# Designing a nanobody against PurS

The starting design is a nanobody (VHH) of 125 residues, and it has no settled place on its target: the prediction cannot say with confidence where it sits. That target is the PurS subunit of phosphoribosylformylglycinamidine synthase from Nitrososphaerota.

Target sequence: MGRYLVVVTIENKEQVGDPEGETIKKDLIFRSGYSNVESVRSAKCYNIIINTETENEAEKEVTRLCDELRIYNPIVSNCSIGPITKLSK

Starting nanobody: QVQLVESGGGSVQAGGSLRLSCVASGDFDSLRLMGWFRQAPGKEREGVAALRTSLGKTYYADSVKGRFTVSLDNAKNTVYLQMNSLKPEDTALYYCAAHRLYYSDTFRPSHYDYWGQGTQVTVSA

In silico complex, binder last:
């Protein structure tokens, strides 16, 4: 058994709006004088620690969890999986 | 750092077959996703097929499903695209691409860090 950290990142697809990012850009960054910021996009990050025999098994299991448990809506969002890090503990 | 070199392009009559190869050199073990894209004159680059290098799962554009097969030879660090039942509409410059992360939107070119030079496929009626 190995102990693996798997990073999962979920963000809206490019064509889908991002109200949180727009609020940060317009109401915080722009109002503070940072006019050179073109865009802000938000994302949700899950740091998943899983115990599997191999790194490939960790990737497979986390992929299955993301797909089966519907932790993101694939119609409007992208999911990325990785990096995967073997933890020494 | 990874370098990708495509080969196997050529001219073929409609209904024929070709097999493209993409040899990866450098840090192949860091890759999680490899794919094939194509670009016809005057059109945007589009995804054709992709493969998760660690898990073996494959993805296909609807236009090629059932006709094209992507596969991996780990011993040679080579990804293949077997193209059967070729149509004139398949005429394009074919690119191999690779990335160190898996993305659920597997056919978005901006998600790929490494690109080959391309190999031309021409299908005559």
């Amino acid at each position: 058994m190995g102990r693996y950290l798997v990073v999962v990142t979920i963000e809206n697809k490019e064509q889908v709006g991002d109200p949180e990012g727009e609020t940060i850009k317009k109401d915080l960054i722009f109002r503070s004088g940072y006019s050179n910021v073109e865009s802000v996009r938000s994302a949700k990050c899950y740091n998943i620690i899983i115990n599997t025999e191999t790194e490939n098994e960790a990737e497979k299991e986390v992929t299955r969890l993301c797909d089966e448990l519907r932790i993101y809506n694939p119609i409007v969002s992208n999911c990325s999986i990785g990096p995967i890090t073997k933890l020494s503990k | 750092q990874v370098q990708l070199v495509e080969s196997g392009g050529g001219s073929v009559q409609a209904g024929g077959s070709l097999r493209l190869s993409c040899v990866a050199s450098g840090d192949f073990d860091s890759l999680r996703l490899m794919g094939w894209f194509r670009q016809a004159p005057g059109k945007e680059r589009e995804g054709v097929a992709a493969l998760r290098t660690s898990l073996g799962k494959t993805y296909y554009a609807d236009s090629v499903k059932g006709r094209f097969t992507v596969s991996l030879d780990n011993a040679k660090n080579t990804v293949y695209l077997q193209m059967n039942s070729l149509k004139p509409e398949d005429t394009a410059l074919y690119y191999c691409a690779a990335h160190r992360l898996y993305y659920s939107d597997t056919f978005r070119p901006s998600h790929y860090d490494y690109w080959g030079q391309g190999t031309q496929v021409t299908v005559s009626a």

Every structure and outcome here is computed, and none has been checked by experiment. Residues are numbered sequentially along each chain, without an antibody numbering scheme. Each candidate makes one swap in the template, meaning the best design so far, and is compared with it.

## 1. R108P

Proline replaces the binder's R108 in CDR3, which has no assignable contacts while the pose is uncertain. R108P is predicted to be binding-neutral. The candidate is no easier to place, and the template stays.

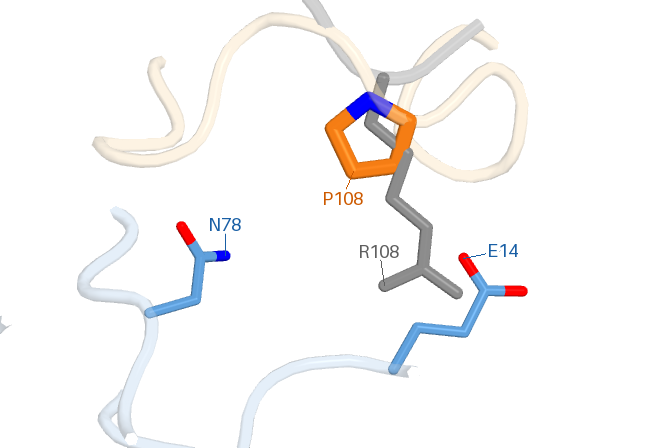
R108P with target residues E14 and N78; in all close-ups the old side chain is gray, the new one orange and the target's residues blue. Each close-up shows one of several predicted models, with close polar atoms joined by dashes; the description keeps to bonds found in a majority of the models.

## 2. D105G

This swap removes the acidic side chain of D105, another CDR3 residue without a known partner. Here D105G lowers predicted binding. The pose remains uncertain, so contacts offer no explanation, though glycine may loosen the loop.

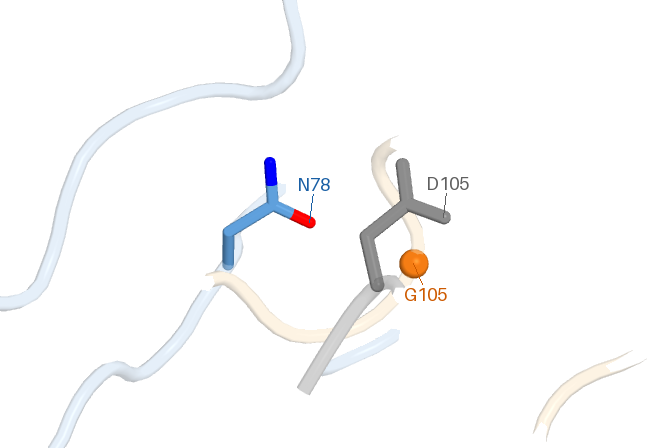
D105G with target residue N78.

## 3. Y102R

The aromatic Y102 of CDR3, also without defined contacts, becomes a positively charged arginine. In silico, the variant's affinity declines relative to the template. No reliable pose emerges to show why.

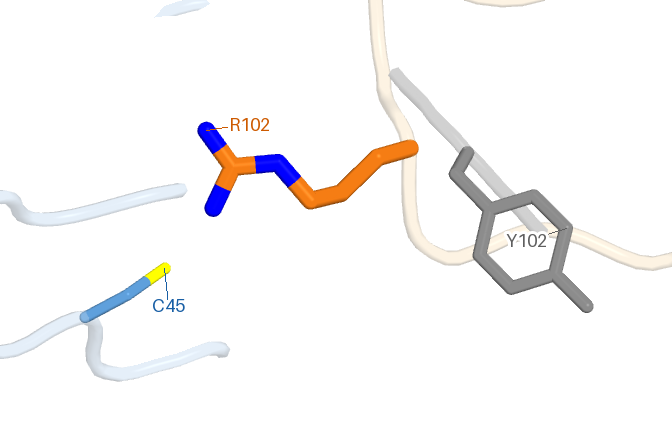
Y102R with target residue C45, the old binder laid onto the new pose.

## 4. D105N

Asparagine keeps the shape of the binder's still unplaced D105 but removes its charge. The model says D105N weakens the interface. Placement is again unresolved, and we can only suspect that aspartate offers something glycine and asparagine lack.

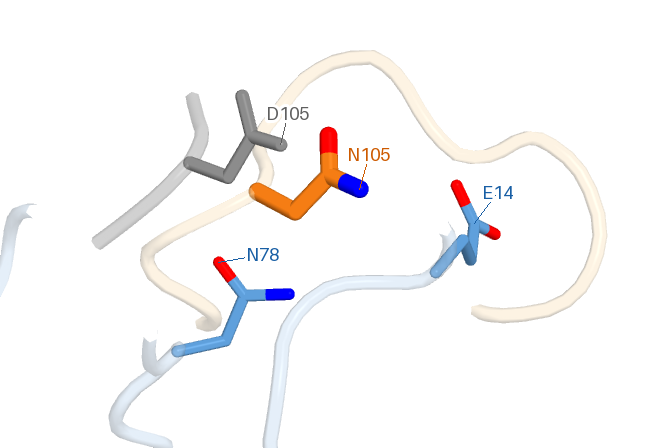
D105N with target residues E14 and N78.

## 5. Y102I

The binder's Y102, its partners still unknown, is exchanged for a branched, nonpolar isoleucine. Y102I is a predicted loss for binding, and the pose stays in doubt. Since both a charged and an aliphatic replacement fall short, the ring itself may matter.

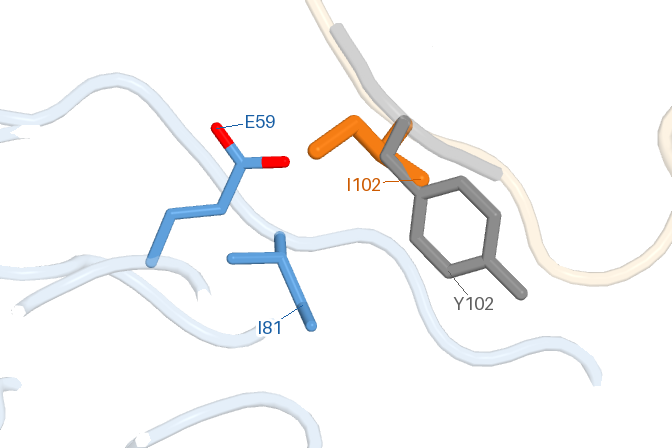
Y102I with target residues E59 and I81.

## 6. S54Y

In CDR2, the small S54, with no established contacts, becomes tyrosine. Here S54Y raises predicted binding, and the candidate becomes the template.

The nanobody now has a confident pose. Its Y54 rests against the target's N56 and hydrogen-bonds to E57, both in a helix. A broad ring tipped with a hydroxyl probably helps by offering packing and a polar bond together.

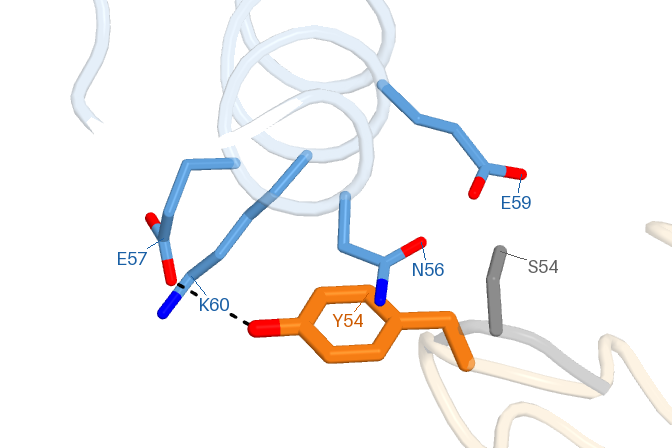
S54Y with target residues N56, E57, E59 and K60.

## 7. R32F

Phenylalanine replaces R32 in CDR1, which forms salt bridges with the target's E55 and E59 and a hydrogen bond to its N56. In silico, affinity falls far below the template's, and the confident pose is lost. A nonpolar ring can neither balance the glutamates' charge nor donate that hydrogen bond, so the swap likely removes an anchor.

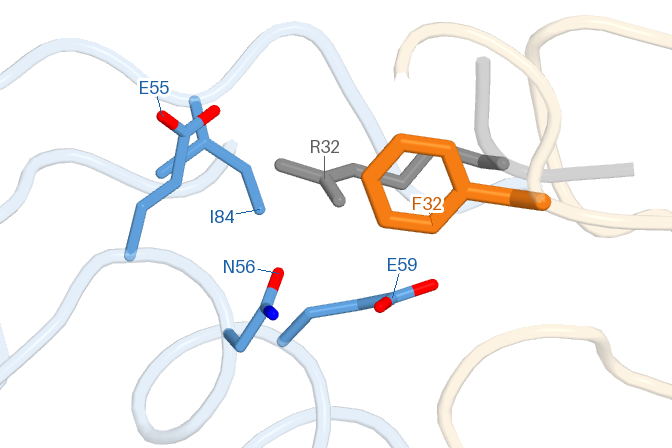
R32F with target residues E55, N56, E59 and I84.

## 8. L101I

L101 in CDR3 lies against G82 and P83 of a target strand, and the swap gives it the isomeric side chain, isoleucine. The model says L101I strengthens the interface, so it joins S54Y in the template.

I101 touches the same residues, which leaves the gain unexplained by contacts. Branching closer to the backbone may fit this surface better or steady the loop.

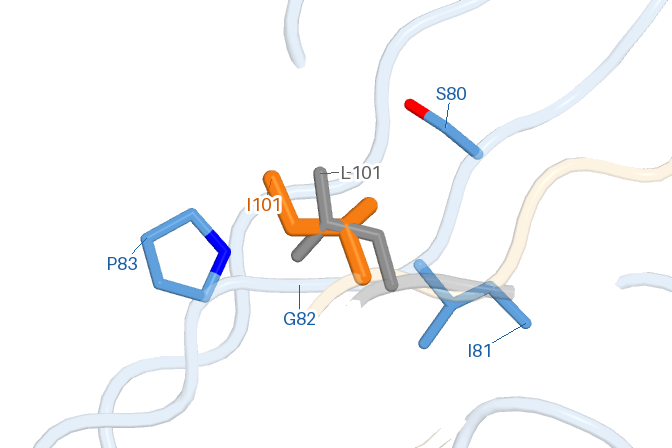
L101I with target residues S80, I81, G82 and P83.

## 9. Y54K

Lysine takes the place of the binder's Y54, which leans on the target's N56 and hydrogen-bonds to E57. Y54K is a predicted loss for binding.

K54 only grazes target residues N56 and E59. The binder's R32 gains packing against the target's I84, and its R108 against E14. However, R32 loses its packing against the target's E55 and its hydrogen bond to N56, while the binder's L55 leaves the target's T63. Even beside an acidic helix, positive charge seems a poor substitute for the ring.

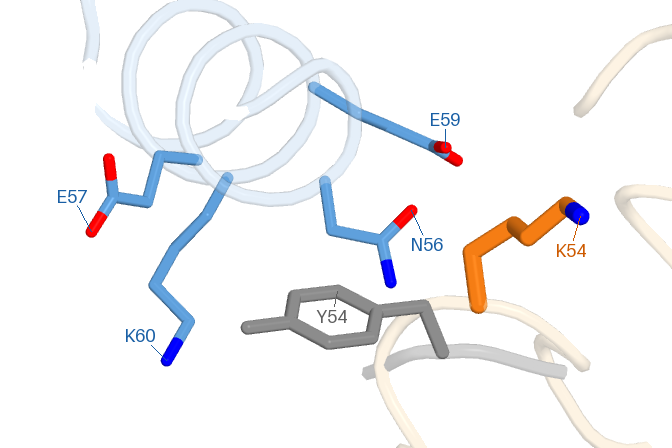
Y54K with target residues N56, E57, E59 and K60.

## 10. H99T

H99 in CDR3 makes no lasting contact with the target, and here it becomes threonine. H99T raises predicted binding and is carried forward with S54Y and L101I. T99 has no stable target contact either, so the effect is presumably indirect, perhaps through the shape of the loop.

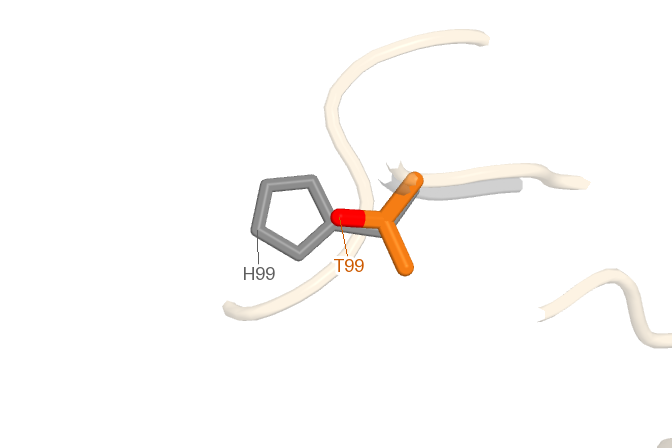
H99T, with no target residue close enough to be drawn.

## 11. D105Q

The binder's D105, which now just brushes the target's N78, becomes a longer, neutral glutamine. In silico, affinity is on par with the template, which is kept.

Q105 hydrogen-bonds to N78, but the binder's S104 loses its own bond to that residue, and its R52 stops packing against the target's T63. The gain and the losses may simply cancel.

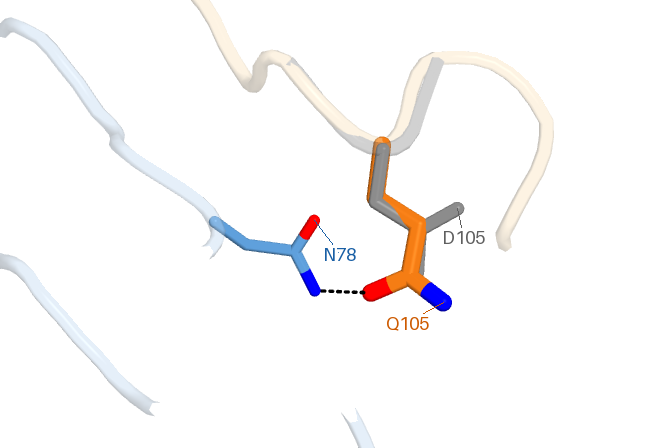
D105Q with target residue N78.

## 12. I101W

Tryptophan replaces the binder's I101, which sits against the target's G82 and P83. The model says I101W greatly weakens the interface.

W101 still meets both residues, but the binder's L55 loses its packing against the target's E59. The bulky ring may shift the nanobody enough to disturb its fit along the helix.

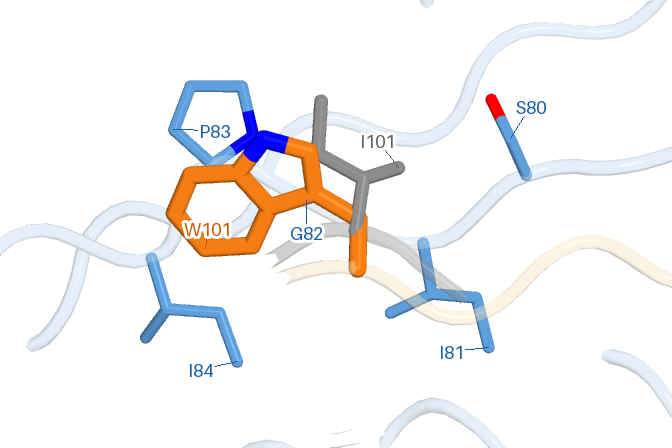
I101W with target residues S80, I81, G82, P83 and I84.

## 13. Y103I

Y103 in CDR3 lies against S80 on the target's strand, and this candidate changes it to isoleucine. Y103I is a large predicted loss for binding.

I103 touches the target's N78 instead, and the binder's I101 loses contact with the target's P83. The shorter, branched side chain apparently fails to cover S80 and unsettles the neighboring loop.

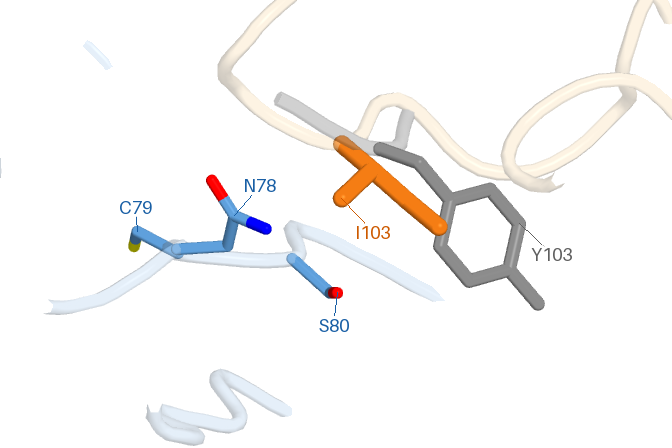
Y103I with target residues N78, C79 and S80.

## 14. R52Y

R52 in CDR2 forms a salt bridge with the target's E59, and both hydrogen-bonds to and presses against its T63. The swap puts tyrosine there. R52Y sharply lowers predicted binding, and the nanobody can no longer be placed reliably. As with R32F, losing an arginine that pairs with the acidic helix is the likely cause.

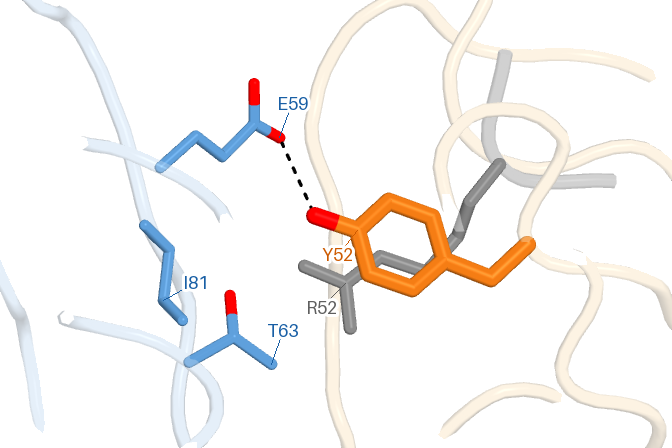
R52Y with target residues E59, T63 and I81.

## 15. Y103M

The binder's Y103, resting on the target's S80, now becomes a flexible methionine. In silico, affinity declines relative to the template.

M103 keeps the S80 contact, though the binder's R52 no longer packs against the target's T63. Keeping S80 may explain why the loss is smaller than with isoleucine, but a flexible chain seems to fit less well than a flat ring.

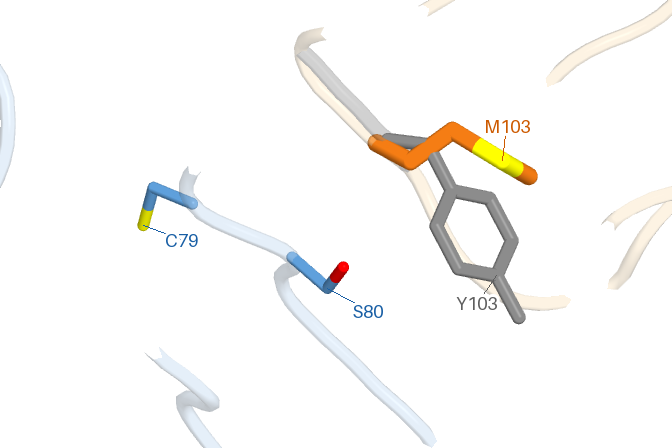
Y103M with target residues C79 and S80.

## 16. Y54S

This swap restores the original serine in place of the binder's Y54, which in the current template lies against the target's N56 and K60 and hydrogen-bonds to E57. The model says Y54S weakens the interface.

S54 still touches N56 but hydrogen-bonds to the target's E59 instead. The binder's R32 loses its packing against E59, and its R52 against the target's T63. Tyrosine's reach probably helps seat the surrounding residues too.

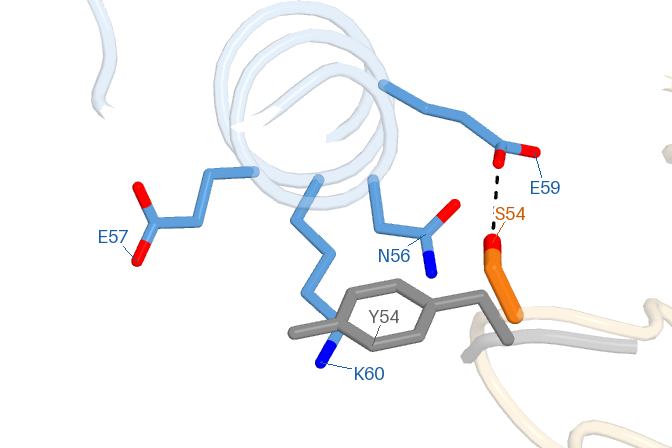
Y54S with target residues N56, E57, E59 and K60.

## 17. R108K

The binder's R108, which now forms a salt bridge with E14 in a target loop, becomes lysine. R108K is predicted to be binding-neutral, and the template stays.

K108 preserves the bridge, although the binder's R52 loses its packing against the target's T63. Either positive side chain seems adequate. Proline was also tolerated, but in a design without a defined pose, so the value of the bridge remains unsettled.

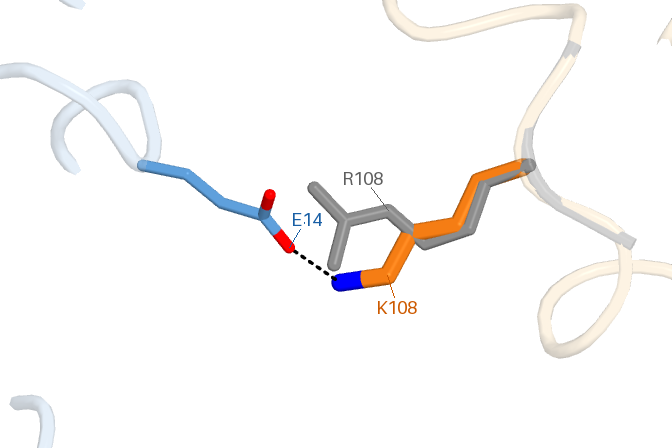
R108K with target residue E14.

## 18. Y103D

A short, acidic aspartate replaces the binder's Y103 where it meets the target's S80. Here Y103D lowers predicted binding. D103 still touches S80, so that contact alone does not explain the result. All three replacements at this position lack a broad ring, which suggests that coverage matters.

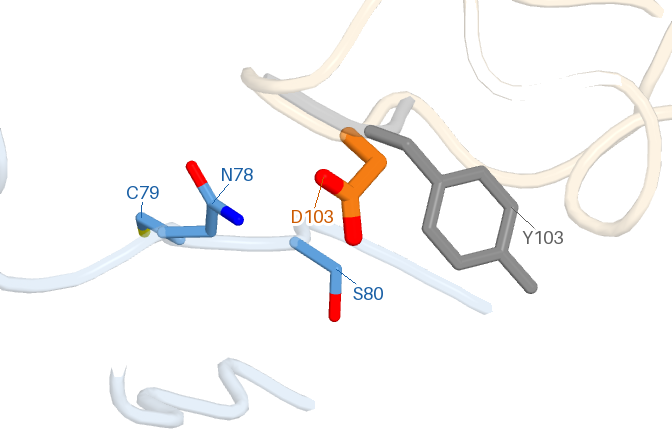
Y103D with target residues N78, C79 and S80.

## The best design and what the target wants

The best design carries S54Y, L101I and H99T. It is predicted to bind far better than the start, with a confidently modelled interface.

Final nanobody: QVQLVESGGGSVQAGGSLRLSCVASGDFDSLRLMGWFRQAPGKEREGVAALRTYLGKTYYADSVKGRFTVSLDNAKNTVYLQMNSLKPEDTALYYCAATRIYYSDTFRPSHYDYWGQGTQVTVSA

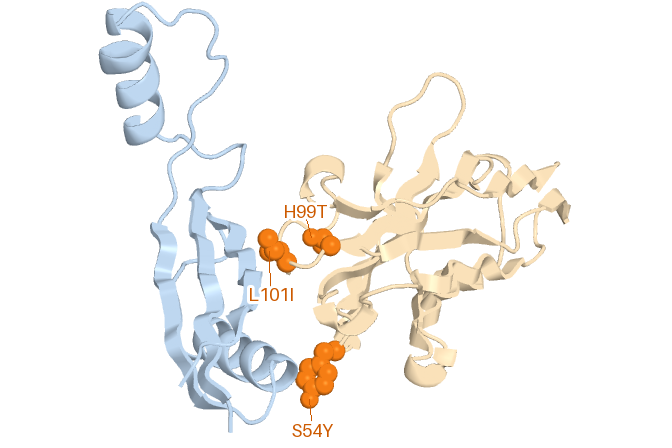
The whole final complex, with the target pale blue, the binder pale orange and the side chains that differ from the start as orange spheres.

Against the target's acidic helix, the predictions favor arginine at binder positions 32 and 52, with R32 pairing with E55 and E59, and R52 with E59 and T63. They favor tyrosine at binder position 54, spanning the target's N56, E57 and K60. Beside it, the binder's L55 rests against the target's E59, K60 and T63, though no alternative was tried.

Along the target's strand, CDR3 combines backbone pairing with side-chain packing. The binder's Y102 makes a backbone hydrogen bond with the target's I81 and lies against it. Its S104 bonds to the target's C79 backbone and to N78. The predictions favor isoleucine at binder position 101 over the target's G82 and P83, tyrosine at 102 and 103, and threonine over histidine at the non-contacting 99. Binder position 105 accepts aspartate or glutamine, and 108 accepts arginine or lysine opposite the target's E14.

The predictions argue most strongly against aromatic replacements for the binder's R32 and R52, tryptophan at 101 and isoleucine at 103. They also disfavor every tested replacement of its tyrosines at 54, 102 and 103 and, on the less certain evidence of the starting design, glycine or asparagine at 105.